The target is a DUF488 family protein from Glutamicibacter, or possibly one domain of it. The site considered here consists mostly of loops, with contributions from helices and a strand.

Target sequence: MTEILIKRAYTEPSDHDGYRILVDRLWPRGLTKAALGLDQWAKSLAPSSELRKAWNHDTDQFEQFAAQYKDELNQNAAVDEFLELVDPMPTITLVYAARNEQANHAMVLREYLLEQLKLR

The binder is a nanobody with three variable loops, CDR1 to CDR3, on a conserved framework. Residues are numbered sequentially along each chain, without an antibody numbering scheme.

Starting sequence: EVQLVESGGGLVQAGGSLRLSCAASGRTFSINAMGWFRQAPGKERTFVARIFWKNDTTYYADSVKGRFTISRDNAKNTVYLQMNSLKPEDTAIYYCAATVQNEDLRVTTYWGQGTQVTVSS

Predicted structure:
């Protein structure tokens, strides 16, 4: 089953990252395509602009944000297409720009995708 | 847009071999990956094999490992599927798929029309 890693955009890419996907709605400031080494920019998997602004990176509200983001993903047709692409891959890495490595949308997305892969 | 043209399908006896080809053409594009899916009558389309352009990493469905080999010719934007030790269970329409990356690194999947592979017992 696919291993899903998460890594900040500002951390050096590794050969062990496998297929690298940017899961932010906005391009990380100050980074070039070459520096990021991305295989895909999956803007459609990022939280909506409304949800991102409502959360405002408030750690106290992270669990509420996570629940709302999973609700968006449940209704997002792009998830099934993405899973079909990555299912045969041994390793993928979700790349994100947020500074808080312990409370960010990439963590939520990773958990969601792993759960969906088990159901397939 | 990108067009995919498959060739190499046909009728073969069990234990035989076939080689499928798929060429990608069109306006300026950057291939992310190419591969094959197959669909037997009355069944869902399933993954067969894929190769990534970045590093030639290959992936295979468990049912074809050791019998099928995917390869590419970058100069021709072409992917090949060498199918050995064919079984009646391999009978299906084989669809070429290409994941193409645009300037914004968005990925779009294009599909060919399919080529029939029939393996007689």
């Amino acid at each position: 089953m696919t291993e899903i890693l998460i890594k900040r955009a500002y951390t050096e890419p590794s050969d062990h990252d496998g297929y690298r996907i940017l899961v932010d709605r906005l391009w990380p400031r100050g980074l070039t395509k070459a520096a990021l080494g991305l295989d895909q920019w999956a803007k459609s998997l990022a939280p909506s602009s409304e949800l991102r602004k409502a959360w405002n990176h408030d750690t106290d509200q992270f669990e509420q944000f996570a629940a709302q983001y999973k609700d968006e993903l449940n209704q997002n047709a792009a998830v099934d297409e993405f899973l079909e692409l990555v299912d045969p891959m041994p390793t993928i890495t979700l790349v994100y720009a947020a500074r808080n490595e312990q409370a960010n949308h990439a963590m939520v997305l990773r958990e969601y995708l792993l759960e969906q892969l088990k159901l397939r | 847009e990108v067009q995919l043209v498959e060739s190499g399908g046909g009728l073969v006896q069990a234990g035989g071999s076939l080689r499928l080809s798929c060429a990608a053409s069109g306006r300026t594009f950057s291939i992310n990956a190419m591969g094959w899916f197959r669909q037997a009558p009355g069944k869902e389309r399933t993954f067969v094999a894929r190769i990534f352009w970045k590093n030639d990493t290959t992936y295979y469905a468990d049912s074809v490992k050791g019998r099928f080999t995917i390869s590419r010719d970058n100069a021709k934007n072409t992917v090949y599927l060498q199918m050995n030790s064919l079984k009646p269970e391999d009978t299906a329409i084989y669809y070429c798929a290409a994941t193409v990356q645009n300037e914004d690194l968005r990925v779009t999947t294009y599909w060919g029309q399919g080529t029939q592979v029939t393996v007689s017992s």

All structures and effects on binding described here are a prediction model's estimates, presumably reasonable but never measured.

The first variant carries L105V in CDR3. The starting design has no reliable placement on the target, so Leu105 has no assignable partners. The variant comes out behind in the prediction. Its placement is also uncertain, which leaves no contacts to explain the result.

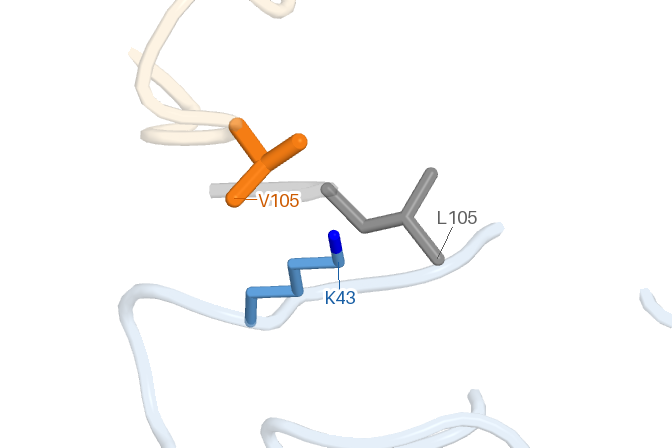
L105V near target Lys43, with the earlier binder laid onto the new pose; the old side chain is gray, the new one orange and the target blue. These views use one predicted model apiece and draw its polar contacts as dashes; the text counts only contacts that most of the models share.

V107Q replaces another hydrophobic CDR3 residue whose contacts are unknown. The predicted effect is negative. The model again settles on no binding mode, so the cause is unclear, and the starting design remains the running best.

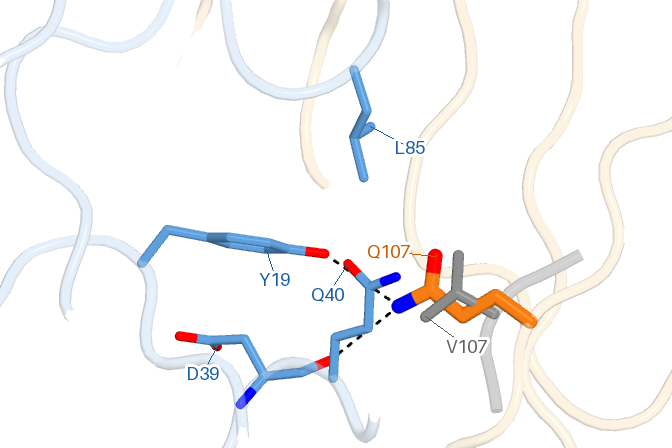
V107Q with target Tyr19, Asp39, Gln40 and Leu85.

In CDR1, N32Q lengthens an amide side chain, likewise without defined partners, by one methylene group. The modelled interaction gets stronger, and this variant becomes the running best. The nanobody now has a defined pose, in which Gln32 lies against target Tyr19 and hydrogen-bonds both to it and to the backbone of target Asp39. The extra reach probably brings the amide within range of these groups.

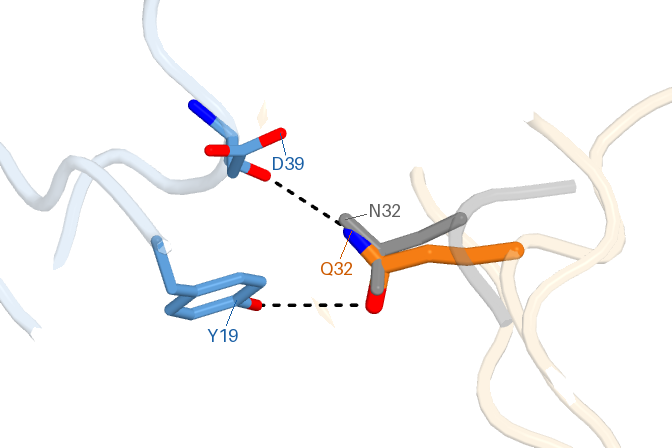
N32Q with target Tyr19 and Asp39.

S30G removes the side chain of a CDR1 serine that makes no lasting contact with the target. The predicted effect is positive, and the mutation is kept. Gly30 finds no partner either, but binder Arg50 gains a hydrogen bond to the backbone of target Glu84. Glycine's conformational freedom may let the nanobody seat itself differently.

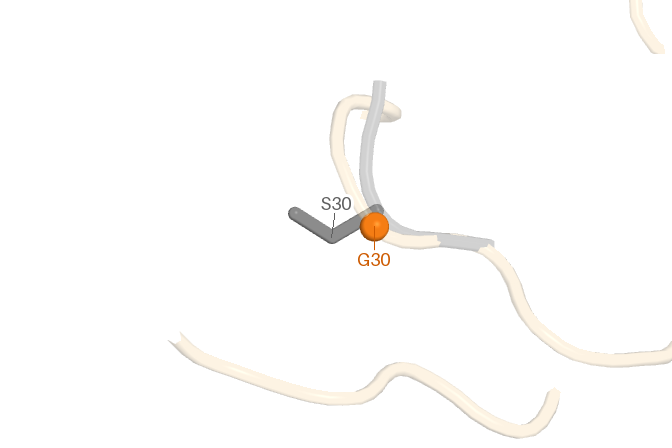
S30G, with no target residue near enough to draw.

R50G/Y59N/R106E alters two loops. In CDR2, Arg50 hydrogen-bonds to the backbone of target Glu84 and Leu85 and leans on Leu85, while Tyr59 covers target Pro88, Met89 and Pro90. In CDR3, Arg106 grazes target Trp41. The variant comes out ahead in the prediction, and all three mutations are carried forward.

Gly50 only brushes target Pro88, and Glu106 has no regular partner. Asn59 stays against the prolines and adds a hydrogen bond to the backbone of target Asp87. Binder Phe47 now meets target Asp87 and binder Phe52 meets target Gly18 and Tyr19, although binder Gln32 loses its hydrogen bond to that tyrosine. Removing bulk may let the phenylalanines approach, but no single mutation can be credited.

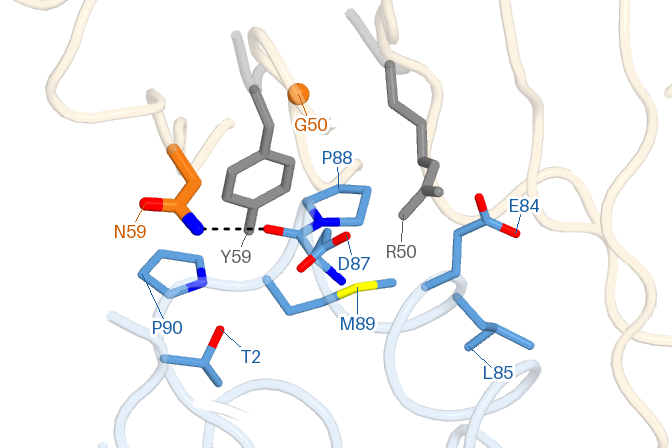
R50G/Y59N with target Thr2, Glu84, Leu85 and Asp87 to Pro90.

F52P puts proline in place of the CDR2 ring that rests on target Gly18, Tyr19 and Met89. The modelled interaction gets much weaker, and the pose becomes unreliable. Proline cannot supply the same broad nonpolar face, and its constrained backbone may also distort the loop.

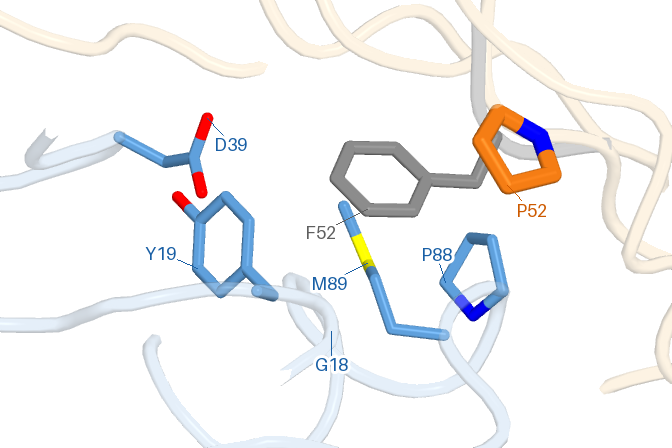
F52P laid onto the earlier pose, with target Gly18, Tyr19, Asp39, Pro88 and Met89.

Q32F/T99I makes two polar positions hydrophobic. Gln32 hydrogen-bonds to the backbone of target Asp39, and Thr99 in CDR3 sits against target Leu85. This pair falls far behind the running best in the prediction. Phe32 contacts target Tyr19 and Ile99 still contacts Leu85, but the backbone hydrogen bond is gone. That loss is a plausible cause, though the two mutations are not separated here.

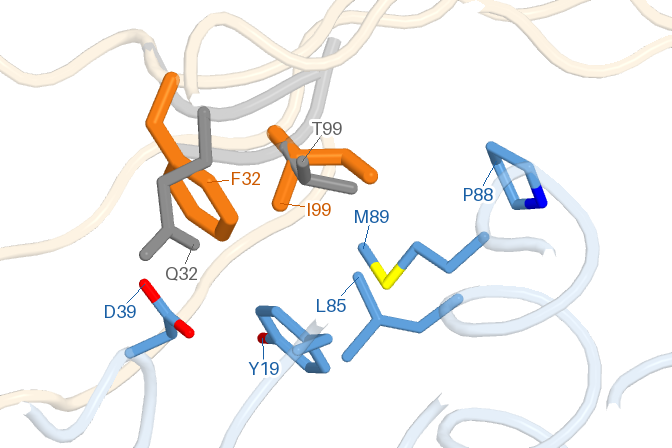
Q32F/T99I with target Tyr19, Asp39, Leu85, Pro88 and Met89.

The next variant is T57I/N59Y/V107P. Thr57 touches target Pro90, Asn59 bonds to the target backbone at Asp87 while touching Pro88 and Pro90, and Val107 lies against target Gln40 and Leu85. The predicted effect is strongly negative. Ile57 loses touch with the target, Tyr59 covers target Pro88 to Pro90 without the hydrogen bond, and Pro107 keeps valine's neighbours. Binder Gln32 gains contact with target Asp39, but binder Phe37, Phe47 and Phe52 lose target Glu84, Asp87 and Gly18, respectively. Such scattered losses suggest that the whole binding face shifts.

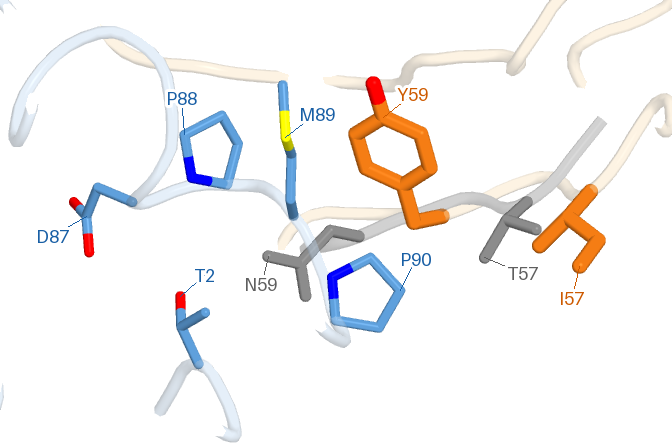
T57I/N59Y with target Thr2 and Asp87 to Pro90.

W53F shrinks an aromatic CDR2 residue that has no persistent target contact. The modelled interaction strengthens, giving a new running best. Phe53 does not engage the target either, so the contacts offer no explanation.

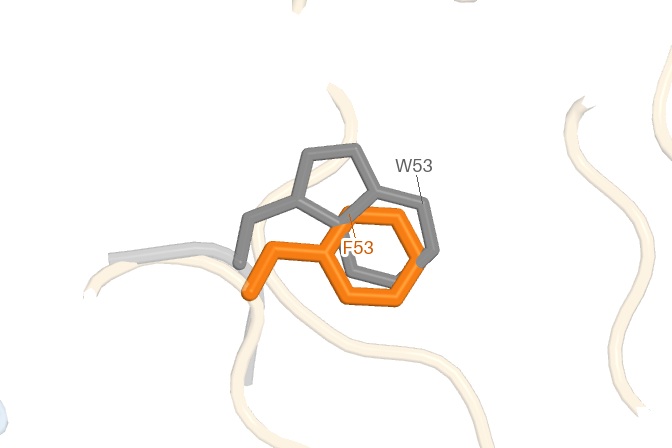
W53F, with no target residue within drawing range.

Q32F now appears alone, replacing the glutamine that bonds to the backbone of target Asp39. In the prediction it comes out far behind. Phe32 rests on target Tyr19, and neighbouring binder Ala33 loses contact with target Met89. The mutation is therefore costly even without T99I, probably because a rigid ring cannot hydrogen-bond and fits less easily than a flexible amide.

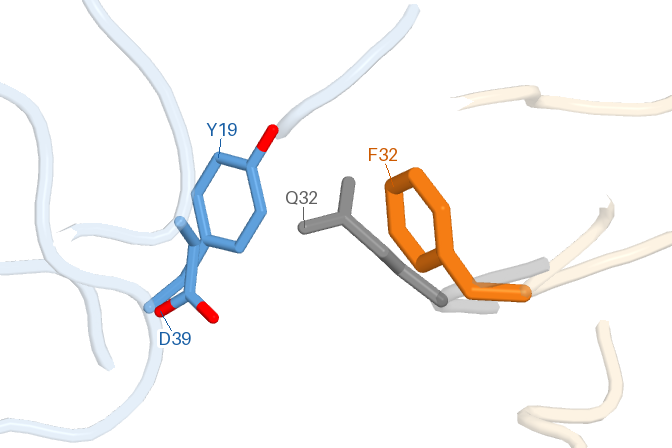
Q32F with target Tyr19 and Asp39.

N59L/T99Y replaces Asn59, which at this stage hydrogen-bonds to target Thr2 and the Asp87 backbone while touching Pro88 and Pro90, and Thr99, which touches target Leu85. A much weaker modelled interaction results. Leu59 covers target Pro88 to Pro90 without hydrogen bonds, and Tyr99 stays on Leu85. Binder Ala33 parts from target Met89, and binder Phe37 and Phe47 from target Asp87. Leucine is close to asparagine in size, which hints that polarity matters at position 59, but the bulk of Tyr99 could equally be responsible.

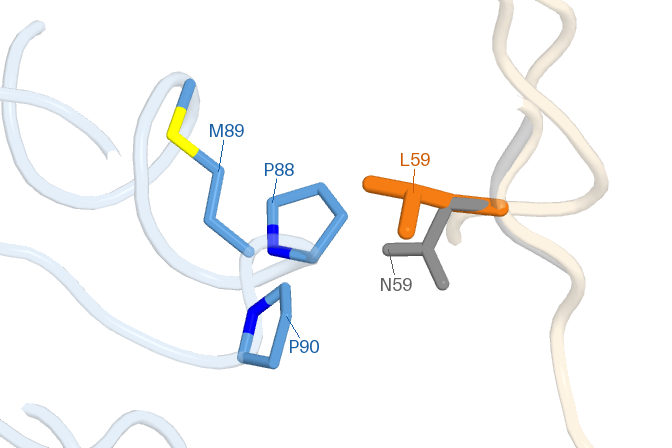
N59L with target Pro88, Met89 and Pro90, the earlier binder laid onto the new pose.

V107L enlarges the valine lying against target Gln40 and Leu85. The predicted effect is large and negative, and no dependable pose remains. Leucine is longer and branches farther from the backbone, so it may not fit the space that valine fills.

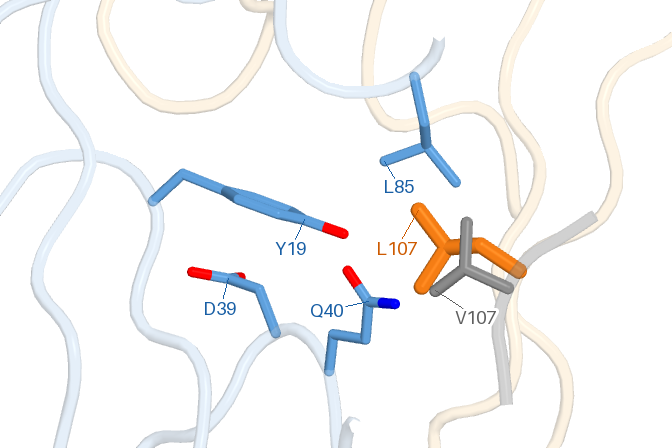
V107L with target Tyr19, Asp39, Gln40 and Leu85.

F52L/L105M/V107F exchanges three hydrophobic residues for others. Phe52 contacts target Gly18, Tyr19 and Met89, and Val107 contacts target Gln40 and Leu85. Leu105 nestles among target Trp27, Lys33, Leu38, Gln40 and Trp41, its backbone hydrogen-bonded to that of Trp41. The variant lands far behind in the prediction and cannot be placed reliably. Hydrophobicity without matching shape appears insufficient, although each mutation's share is unknown.

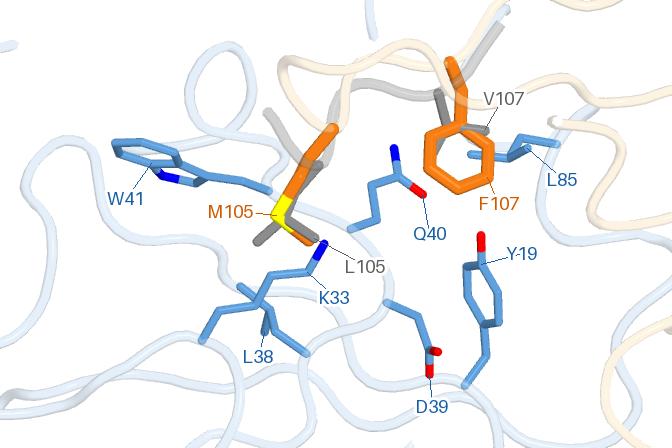
L105M/V107F with target Tyr19, Lys33, Leu38 to Trp41, and Leu85.

E103T/T109S shortens two CDR3 side chains. Glu103 hydrogen-bonds through its backbone to target Lys33, and Thr109 just reaches target Leu85. The predicted effect is positive, and both mutations join the running best. Thr103 has no stable contact, and Ser109 still only skims Leu85. Elsewhere, binder Gln32 settles against target Tyr19 and binder Thr99 gains a hydrogen bond to the backbone of target Leu85, while binder Asn59 leaves target Pro88. The benefit seems indirect, perhaps arising from an adjustment of CDR3.

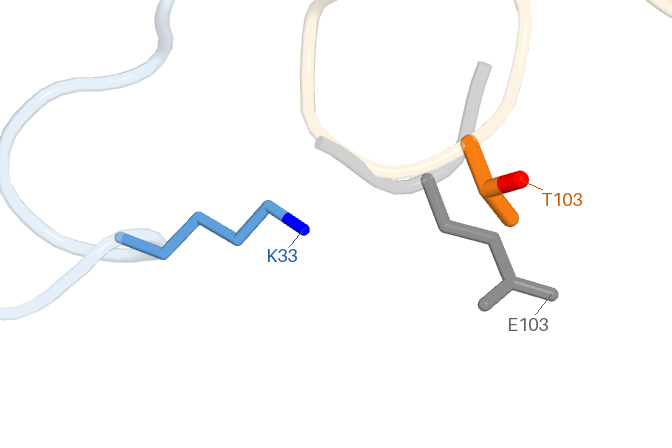
E103T with target Lys33.

L105S substitutes a small polar residue for the leucine in the pocket formed by target Trp27, Lys33, Leu38, Gln40 and Trp41. The modelled interaction weakens sharply, and the nanobody loses its defined placement. Serine presumably leaves this largely nonpolar pocket unfilled.

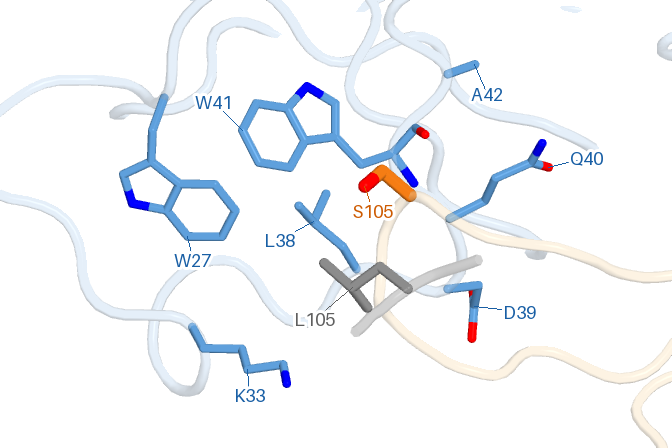
L105S laid onto the earlier pose, with target Trp27, Lys33 and Leu38 to Ala42.

L105V, tried earlier on the starting design, shortens the same pocket residue while keeping it hydrophobic. It comes out far behind the running best in the prediction. Val105 reaches only target Trp41 and lacks the backbone hydrogen bond. Binder Asp104 gains packing and a salt bridge with target Lys33, but these do not compensate. The pocket seems to need leucine's reach as well as its nonpolar character.

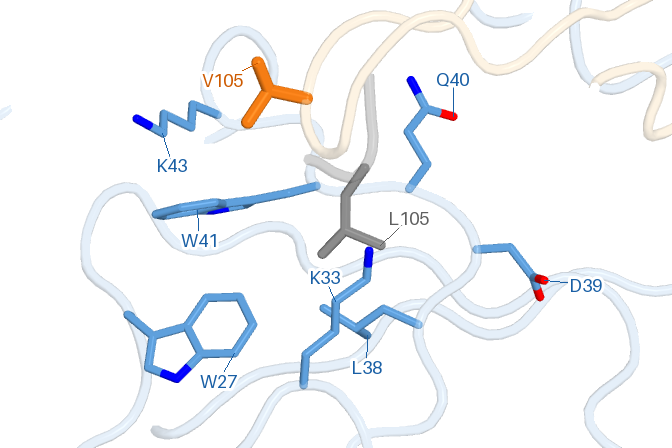
L105V with target Trp27, Lys33, Leu38 to Trp41, and Lys43.

S109L places a larger hydrophobic group where serine makes glancing contact with target Leu85. The predicted effect is about neutral, and Ser109 stays. Leu109 lies against target Glu84 and Leu85, and binder Asn59 regains target Pro88. Added contact at what is probably the rim of the interface seems to bring little.

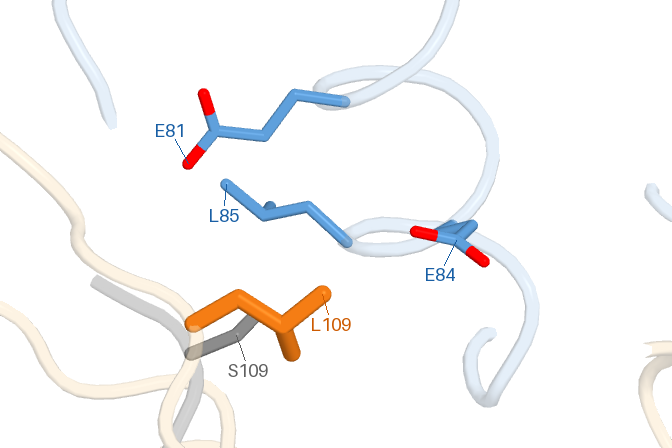
S109L with target Glu81, Glu84 and Leu85.

V107I adds one carbon to the valine beside target Gln40 and Leu85 while preserving its branching near the backbone. The modelled interaction gets weaker, and valine is retained. Ile107 keeps the same partners, but binder Gln32 comes away from target Tyr19. The penalty is milder than with leucine, consistent with a tight space that tolerates a valine-like shape more readily.

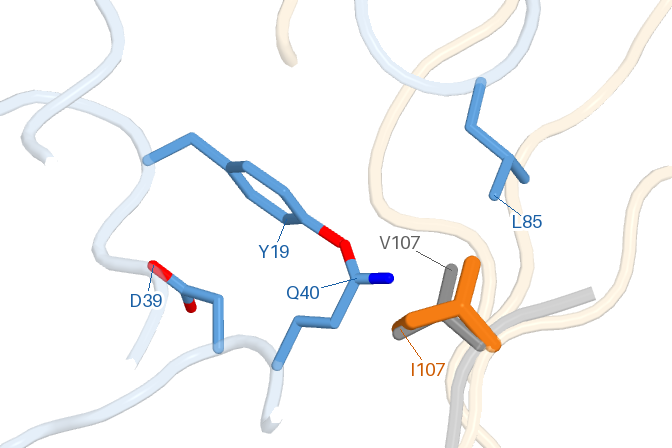
V107I with target Tyr19, Asp39, Gln40 and Leu85.

The best design overall is the one reached with E103T/T109S, which carries S30G/N32Q/R50G/W53F/Y59N/E103T/R106E/T109S in all. It comes out far ahead of the starting design in the prediction, and its interface is modelled with confidence.

Final sequence: EVQLVESGGGLVQAGGSLRLSCAASGRTFGIQAMGWFRQAPGKERTFVAGIFFKNDTTNYADSVKGRFTISRDNAKNTVYLQMNSLKPEDTAIYYCAATVQNTDLEVTSYWGQGTQVTVSS

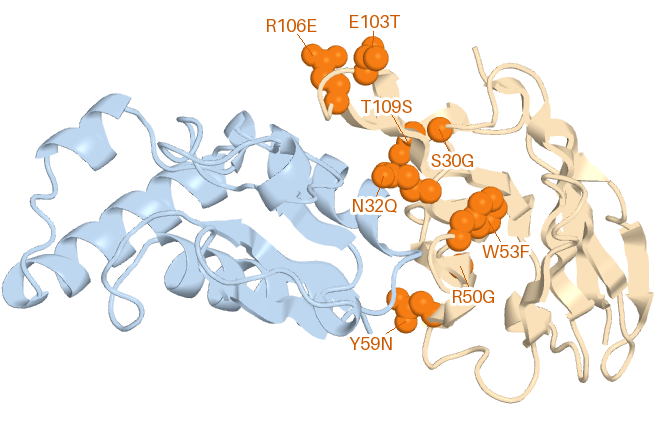
The final complex, with the target pale blue, the binder pale orange and the side chains that differ from the start as orange spheres.

Against this target, the predictions favor closely fitted hydrophobic side chains at three binder positions. Leu105 fills the pocket around target Trp27 and Trp41, Val107 fits against target Gln40 and Leu85, and Phe52 spans target Gly18, Tyr19 and Met89. The framework extends this surface, with Phe37, Phe47 and Trp111 along target Glu84, Asp87 and Pro88, while binder Ala33 and Thr57 meet the target's Pro88 to Pro90 loop.

Around these, the predictions favor modestly sized polar residues, often paired with the target's backbone. Gln32 rests on target Tyr19, Asn59 bonds to target Thr2 and the Asp87 backbone, and Thr99 bonds to the backbone of target Leu85, although positions 59 and 99 are tested only in combinations. The model also shows salt bridges from binder Arg45 to target Glu84 and from binder Lys54 to target Asp39, and a hydrogen bond from binder Gln101 to the Asp39 backbone, none of them probed by mutation.

The changes to avoid, as far as the predictions go, are shortening residue 105, enlarging residue 107, placing proline at 52 or phenylalanine at 32, and probably trading the polar residues at 59 and 99 for hydrophobic or aromatic ones. At this site, modelled binding depends more on matching shape than on adding nonpolar surface.